# Tuning an antibody Fv against a Rhizobiaceae response regulatory domain

The surface this antibody covers runs from an aspartate-rich loop, across a short helix and a strand, to a helical stretch mixing acidic and aromatic side chains. It belongs to a response regulatory domain-containing protein from Rhizobiaceae.

Target sequence: MKRAVRQRSAVNVLFVDDEFIEFRSLKKKVADQTEPQINLDYAQSVDDALTKLGDVKFDLILLDNRLMPNSDFRETVPKLRGSGYTGPIGVVSTDVSDGYFQQFPEYGVDFRVGKDEIDADTLQHIIREYVDYDVPEFWKDDYNS

Starting Fv: VH: QVQLQESGPGLVKPSETLSLTCTVSGFSVSDYDWHWVRQAPGKGLEWLGVIFKDGIIYYNTPFTSRLTISVDTSKNQFSLKLSSVTAADTAVYYCARSSSSDPYHWGQGTLVTVSS VL: EIVLTQSPDFQSVTPKEKVTITCRASQSAFFGLHWYQQKPDQSPKLLIKHIFKLESGIPSRFSGSGSGTDFTLTINSLEAEDAATYYCQQDNLVPYTFGQGTKLEIK

Modelled complex:
């Protein structure tokens, strides 16, 4: 007997980056993704992200490390955590392997990923590992089914 | 052209300091992270330490008291010094480059024998 | 420290067989898990980066999978040239670590 697997229909992801073209690029890469479907939203700053977190429940934040000159996750992530957001936060950067990134867990960062590594497949893996959504199940027929 | 080339003495006496240099060509040493990894004959790979491009250095725990990694930007080189060596430090020593998107790109390795 | 334990340590295999090598991490390596091949008297060669991403120039018979603490390298149809020692490596958190290695030999 064939068992059906149920999937959550969408995962809400907030992409925080001061360059809109980066959002547009990622949105194109995930446009055809259906398992799970990704609802990608955009914030241009930490303040914009805080406003959106007040209005929408997000399952994942992807945060660019260099939103402003002389700023990085050590300043920005505590502000997002201070808002009451408890979901996963991943930091995105071209310098994600720099030595100061070894501090990332201390500031409430769950993972880090290079900008060159983000595509639909990578985001799908991130969602499967970090996002707490309904897990696909085989048909859970009671003995009455 | 060789991109990473390890150099140094192939024989070091016990209790002395092992010194190796990795000469980098085709890249600026300032743009990448640089590692030392070693492999004793017939054994596995052992990570020794890294100097990140932001200048932060980490050593593997057994080596914190004996190992020094440094960079010379004017010569485009990075170096290893391991003090108080014993026969257990006999190994092939590799330098390696990494970045946020690419794990190790390895040098050719150089055998260092610790023997009286 | 993230300890990586490979299995098996050694395997004698026949050409064209499917080979599976596992790497278990003592704590999550997240996305920072990579696979290398090393042939005698050679430097290690990157096969798979970031769990599943095949490095350019590596044959498609190699694949990687897994997540969190459990990772797998698969050689779908072994070729004679694949006789080598295979290492997993993590670069999520210092100190960076390697698995102890898995040696494959051809029967």
């Amino acid at each position: 007997m064939k068992r059906a697997v149920r999937q959550r229909s969408a995962v809400n992801v907030l992409f925080v980056d001061d360059e809109f073209i980066e959002f547009r690029s990622l949105k194109k890469k995930v446009a055809d993704q259906t398992e799970p479907q990704i609802n990608l939203d955009y914030a241009q700053s930490v303040d914009d992200a805080l406003t959106k977190l007040g209005d929408v429940k997000f399952d994942l934040i992807l945060l660019d490390n260099r939103l402003m000159p002389n700023s990085d996750f050590r300043e920005t992530v505590p502000k997002l955590r201070g808002s009451g957001y408890t979901g996963p936060i991943g930091v995105v950067s071209t310098d994600v392997s720099d030595g100061y990134f070894q501090q990332f867990p201390e500031y409430g960062v769950d993972f880090r990923v290079g900008k060159d590594e983000i595509d639909a497949d990578t985001l799908q893996h991130i969602i499967r590992e970090y996002v707490d959504y309904d897990v696909p199940e085989f048909w859970k027929d009671d003995y009455n089914s | 052209q060789v991109q990473l080339q390890e150099s140094g003495p192939g024989l070091v006496k016990p209790s002395e300091t092992l010194s190796l240099t990795c000469t980098v060509s085709g890249f600026s040493v300032s743009d990448y992270d640089w590692h030392w990894v070693r492999q004793a004959p017939g054994k596995g790979l052992e990570w020794l330490g890294v100097i990140f491009k932001d200048g932060i250095i980490y050593y593997n725990t057994p080596f914190t008291s004996r190992l020094t990694i440094s960079v010379d930007t004017s010569k485009n080189q990075f170096s290893l010094k391991l003090s108080s060596v014993t026969a257990a430090d006999t190994a092939v020593y590799y330098c390696a480059r990494s970045s946020s998107s690419d794990p190790y790109h390895w040098g050719q390795g150089t055998l260092v024998t610790v023997s009286s | 420290e993230i300890v990586l334990t490979q299995s098996p340590d050694f395997q004698s295999v026949t050409p064209k067989e499917k080979v599976t090598i596992t790497c278990r991490a003592s704590q999550s390596a997240f996305f920072g898990l990579h696979w290398y091949q090393q042939k005698p008297d050679q430097s290690p060669k990157l096969l798979i980066k970031h769990i599943f991403k095949l490095e350019s120039g590596i044959p498609s018979r190699f694949s990687g999978s897994g997540s969190g603490t459990d990772f797998t390298l698969t050689i779908n149809s072994l070729e004679a040239e694949d006789a080598a020692t295979y290492y997993c490596q993590q670069d999520n958190l210092v100190p960076y670590t390697f698995g102890q290695g898995t040696k494959l030999e051809i029967k």

All structures and shifts in binding here come from computation, not measurement. H: and L: mark the binder's heavy and light chains, and unprefixed residues are the target's. Numbering is sequential along each chain. Each trial starts from the best design so far, called the parent.

## Trial 1: H:Phe52→Val

The predicted grip of the H:Phe52→Val variant loosens sharply. In the parent, this CDR-H2 ring lies against Ser97, Asp98, Gly99 and Gln102. The variant cannot be placed reliably, but valine is probably too short to cover that stretch. The parent stays.

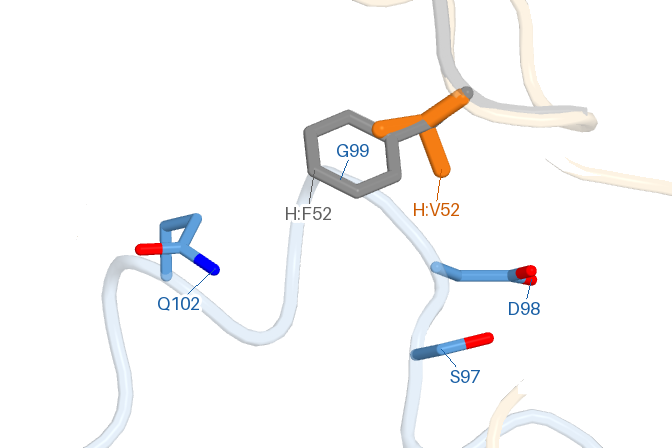
H:Phe52→Val laid onto the parent's pose, with the old side chain gray, the new one orange, and target residues Ser97, Asp98, Gly99 and Gln102 blue. Throughout, dashed lines are the polar contacts of just the one model drawn; a bond that most other predictions lack is treated as absent in the text.

## Trial 2: H:Ser100→Leu/H:Ser101→Tyr

Within CDR-H3, these changes decrease predicted affinity. H:Ser100 hydrogen-bonds to the Thr94 backbone and, through its own backbone, to Ser97; leucine instead rests against Ser93 and Gly114. H:Ser101 only grazes Glu117, whereas tyrosine packs broadly and bonds to the backbones of Ser93, Lys115 and Asp116. The new contacts apparently fail to repay the lost ones, and neither change is kept.

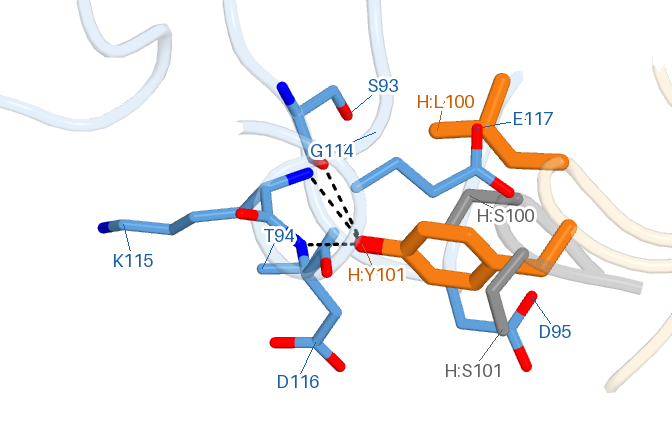
H:Ser100→Leu/H:Ser101→Tyr beside Ser93 to Asp95 and Gly114 to Glu117.

## Trial 3: H:Ser101→His/L:Leu93→Tyr

Under this pair, the interface is expected to become much weaker. Histidine gains a hydrogen bond to Asp116, and in CDR-L3 tyrosine keeps leucine's contact with Phe104 while reaching Pro105. These contacts do not explain the loss. Both changes are dropped.

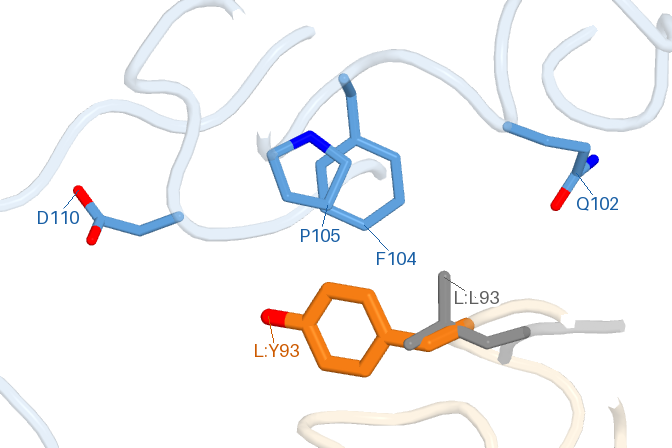
L:Leu93→Tyr with Gln102, Phe104, Pro105 and Asp110.

## Trial 4: H:Lys53→Phe/H:Ser101→Thr

This variant's modelled grip loosens greatly. Phenylalanine cannot form the salt bridge that H:Lys53 makes from CDR-H2 to Asp98. Losing a positive charge beside an acidic loop is a plausible cause, but no dependable binding pose emerges, and the threonine may contribute. The parent stands.

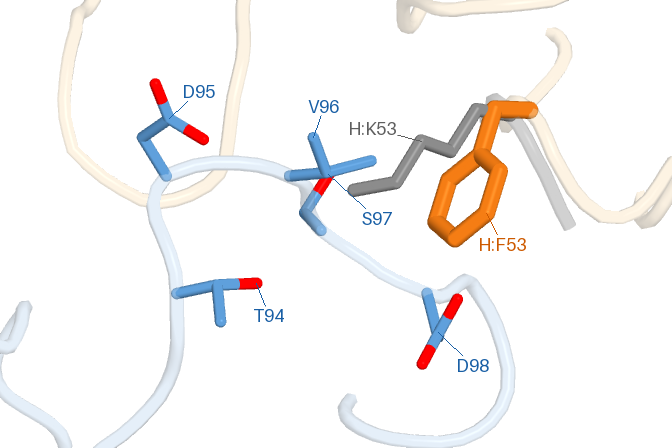
H:Lys53→Phe beside the target loop from Thr94 to Asp98.

## Trial 5: L:Tyr96→Phe

The L:Tyr96→Phe change increases the binder's predicted affinity. Without its hydroxyl, this CDR-L3 ring loses a hydrogen bond to Gln102 and only brushes that residue. Elsewhere, H:Lys53 gains a salt bridge to Asp95. Perhaps the hydroxyl's bond does not repay the cost of shedding water, or its removal lets the Fv settle differently. This variant becomes the parent.

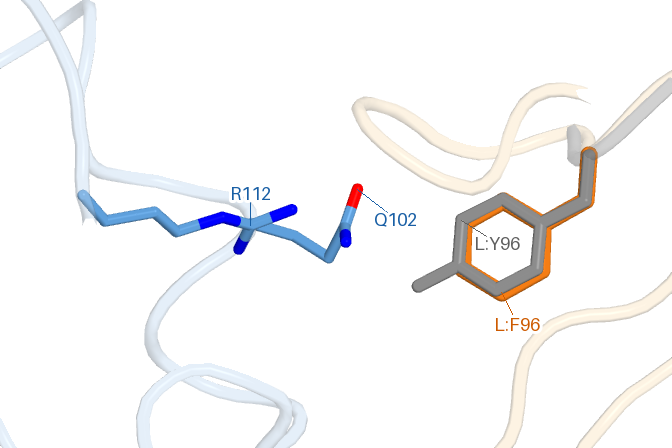
L:Tyr96→Phe with Gln102 and Arg112.

## Trial 6: L:Phe31→Tyr/L:Phe96→Tyr

With these changes, the computed interface becomes weaker. In CDR-L1, L:Phe31 sits against Thr122 and His125; tyrosine trades His125 for Glu117 and hydrogen-bonds to Thr122. L:Tyr96 recovers its bond to Gln102. Undoing trial 5 could account for the decline, so the effect of L:Tyr31 is unclear. Neither is kept.

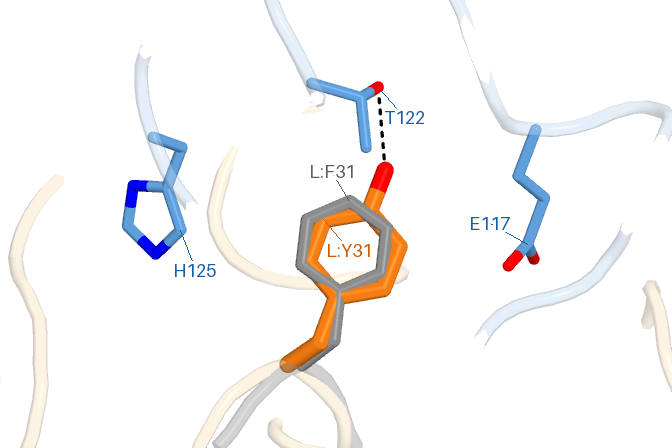
L:Phe31→Tyr with Glu117, Thr122 and His125.

## Trial 7: L:Phe30→Leu

The predicted grip of the L:Phe30→Leu variant neither tightens nor loosens appreciably. The CDR-L1 ring nestles against Phe111, Ile126 and Tyr130. Leucine loses Ile126 but still reaches the aromatics, suggesting that a smaller hydrophobic group suffices here. The parent keeps phenylalanine.

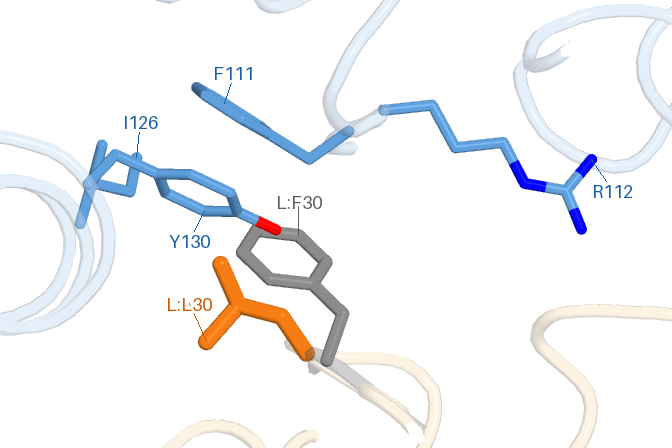
L:Phe30→Leu with Phe111, Arg112, Ile126 and Tyr130.

## Trial 8: H:Tyr58→Ser

Within CDR-H2, H:Tyr58→Ser leaves predicted affinity about the same. Tyrosine leans on Gln102, while serine makes no lasting contact with the target, so this packing seems to contribute little. The parent is unchanged.

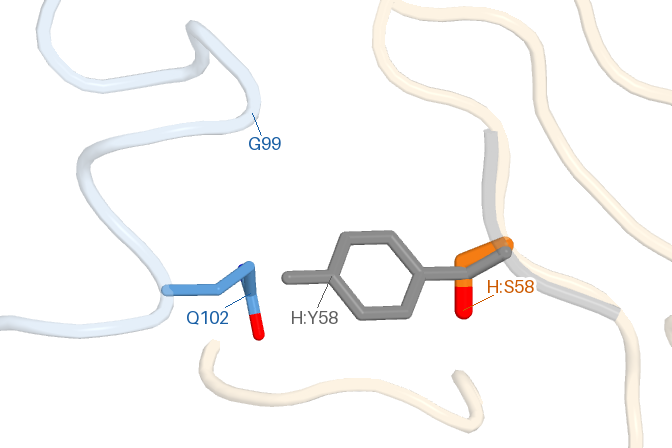
H:Tyr58→Ser with Gly99 and Gln102.

## Trial 9: H:Asp33→Thr/H:Phe52→Leu

Under these changes, the interface is predicted to become far weaker. In CDR-H1, threonine loses aspartate's hydrogen bond to Ser97, and leucine merely skims Ser97 to Gly99, where the ring sat snugly. H:Asp54 and H:Ile56 also let go of Tyr100, although new contacts appear elsewhere. Together with trial 1, this suggests that the ring matters, but threonine may share the blame. Both are discarded.

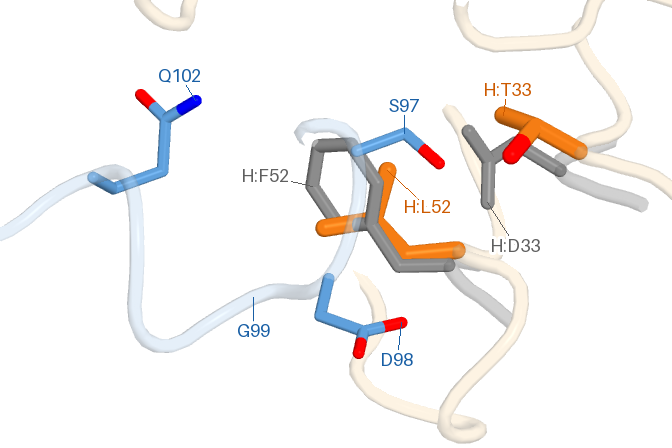
H:Asp33→Thr/H:Phe52→Leu with Ser97, Asp98, Gly99 and Gln102.

## Trial 10: L:Leu93→Asp

The modelled grip of the L:Leu93→Asp variant loosens drastically. Leucine covers Phe104 and Pro105 in the parent, and the variant has no trustworthy pose. A carboxylate probably pays heavily to leave water for such a nonpolar patch. Leucine stays.

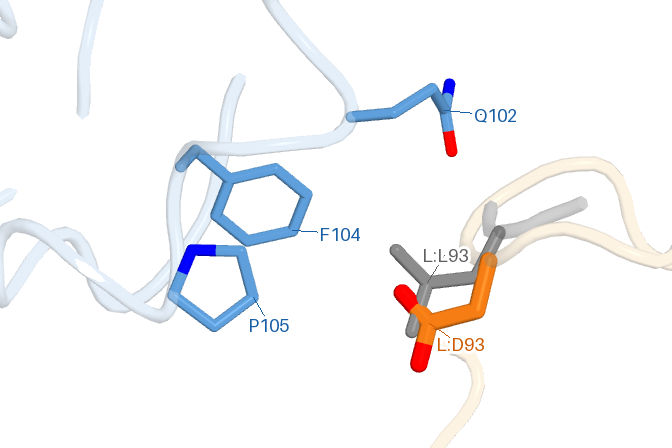
L:Leu93→Asp with Gln102, Phe104 and Pro105.

## Trial 11: L:Asn92→Glu

In CDR-L3, L:Asn92→Glu does not noticeably alter computed affinity. Glutamate keeps the backbone hydrogen bond to Arg112, adds another to Gln102, touches Phe104 and forms a salt bridge with Arg112. The cost of desolvating the charges may cancel these gains. The change is not carried forward.

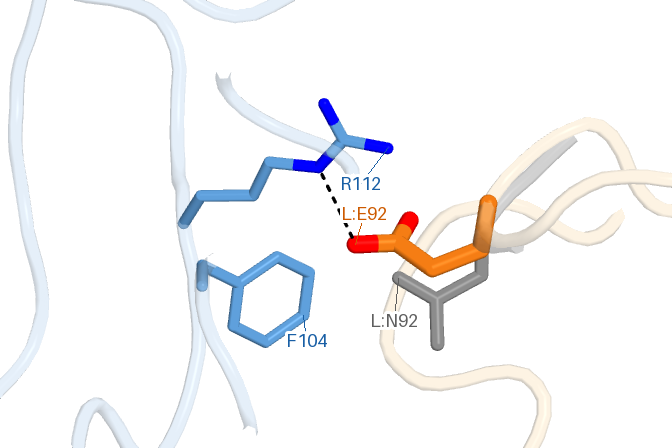
L:Asn92→Glu with Phe104 and Arg112.

## Trial 12: H:Ser100→Gly/L:Phe96→Trp

With this pair, the interface is expected to weaken. In the current parent, H:Ser100 hydrogen-bonds to Thr94, Val96 and Ser97; glycine retains only the bond from its own backbone to Ser97. Tryptophan, like phenylalanine, hardly meets Gln102, and nearby L:Val94 loses its backbone bond to that residue. Either the missing hydroxyl or the larger ring could be responsible. The parent stands.

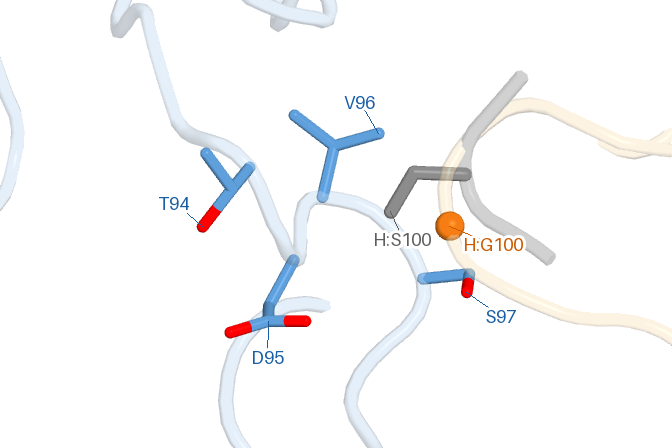
H:Ser100→Gly with Thr94, Asp95, Val96 and Ser97.

## Trial 13: H:Ser100→Arg

The predicted grip of the H:Ser100→Arg variant loosens. Arginine still bonds to Thr94 and reaches Asp116 for a salt bridge, but gives up serine's side-chain bonds to Val96 and Ser97. L:His50 also stops packing against Glu117. A small hydroxyl seems to fit this loop better than a long, charged group, and serine remains.

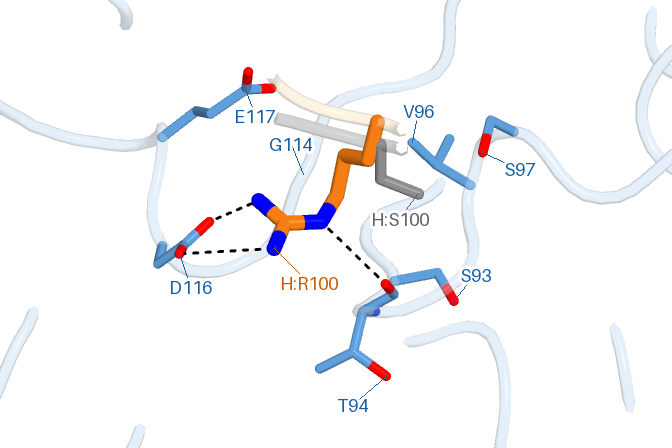
H:Ser100→Arg with Thr94, Val96, Ser97, Gly114 and Asp116.

## Trial 14: L:Phe31→Leu/L:Lys53→Arg

Together, these changes increase predicted affinity. Leucine stays on His125 but leaves Thr122. In CDR-L2, arginine preserves lysine's salt bridge to Asp119 and hydrogen bond to Thr122, though not its bond to the Glu117 backbone. L:Asn92 gains a hydrogen bond to Arg112, while L:His50 loses its packing with Glu117 and L:Gly68 its bond to Glu129.

Arginine's broad guanidinium group may suit Asp119 better, but the contacts give no clear explanation, and neither change is tested alone. Both enter the new parent.

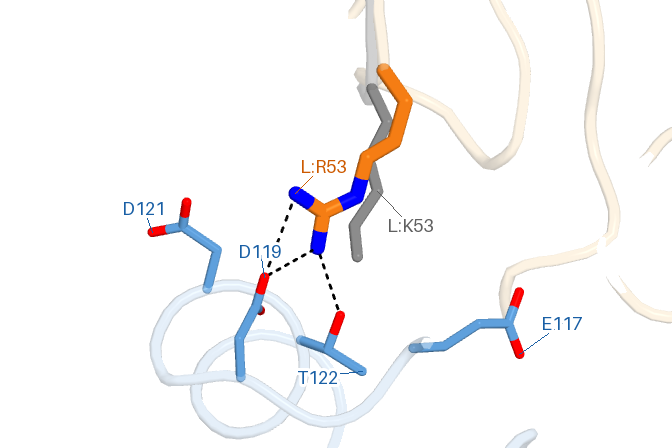
L:Lys53→Arg with Glu117, Asp119, Asp121 and Thr122.

## Trial 15: H:Asp33→Asn/L:Ile51→Val

Under these changes, the modelled interface becomes stronger. H:Asp33 bonds to Ser97 but holds a negative charge near Asp98. Neutral asparagine keeps that bond and adds one to the Ser97 backbone. In CDR-L2, valine contacts His125 as isoleucine does. Relief of charge repulsion is a plausible reason, though valine's share cannot be separated. Both are kept.

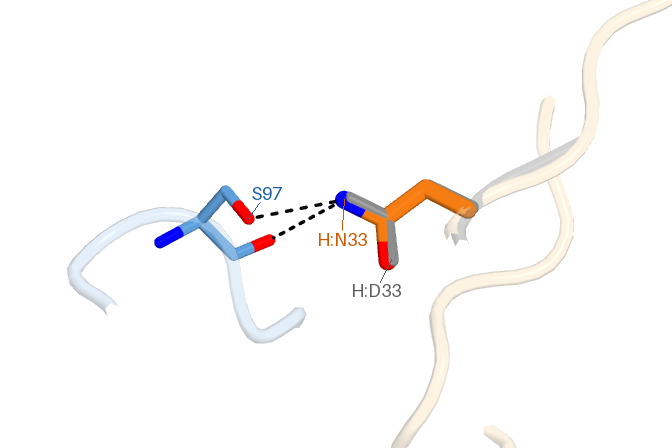
H:Asp33→Asn with Ser97.

## The resulting design

The best design overall carries H:Asp33→Asn/L:Phe31→Leu/L:Ile51→Val/L:Lys53→Arg/L:Tyr96→Phe. It is predicted to bind far better than the starting Fv, with a confidently modelled interface.

Final Fv: VH: QVQLQESGPGLVKPSETLSLTCTVSGFSVSDYNWHWVRQAPGKGLEWLGVIFKDGIIYYNTPFTSRLTISVDTSKNQFSLKLSSVTAADTAVYYCARSSSSDPYHWGQGTLVTVSS VL: EIVLTQSPDFQSVTPKEKVTITCRASQSAFLGLHWYQQKPDQSPKLLIKHVFRLESGIPSRFSGSGSGTDFTLTINSLEAEDAATYYCQQDNLVPFTFGQGTKLEIK

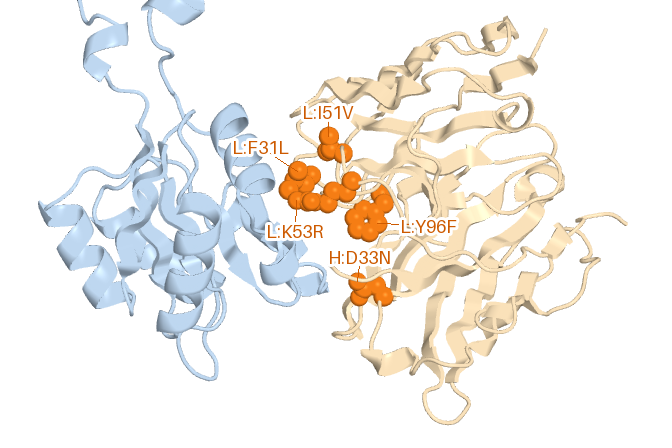
The whole final complex, with the target pale blue, the binder pale orange, and side chains that differ from the start as orange spheres.

## What this target wants from a binder

Around the acidic loop, the predictions favor an aromatic ring at H:52, a small hydroxyl at H:100 and, judging from paired changes, a positive charge at H:53 and a neutral amide at H:33.

On the light chain, they favor leucine at L:93 over Phe104 and Pro105, and phenylalanine rather than tyrosine at L:96. Either phenylalanine or leucine serves at L:30. Aliphatic residues at L:31 and L:51 against His125, and arginine at L:53 facing Asp119, are favored in the combinations tried. The ring at H:58 appears dispensable.

The predictions argue against shrinking H:Phe52, putting an acid at L:93 or replacing H:Ser100. They also warn against chasing extra contacts, since the new salt bridges from L:92 and H:100 bring no computed gain, while the favorable changes are all conservative.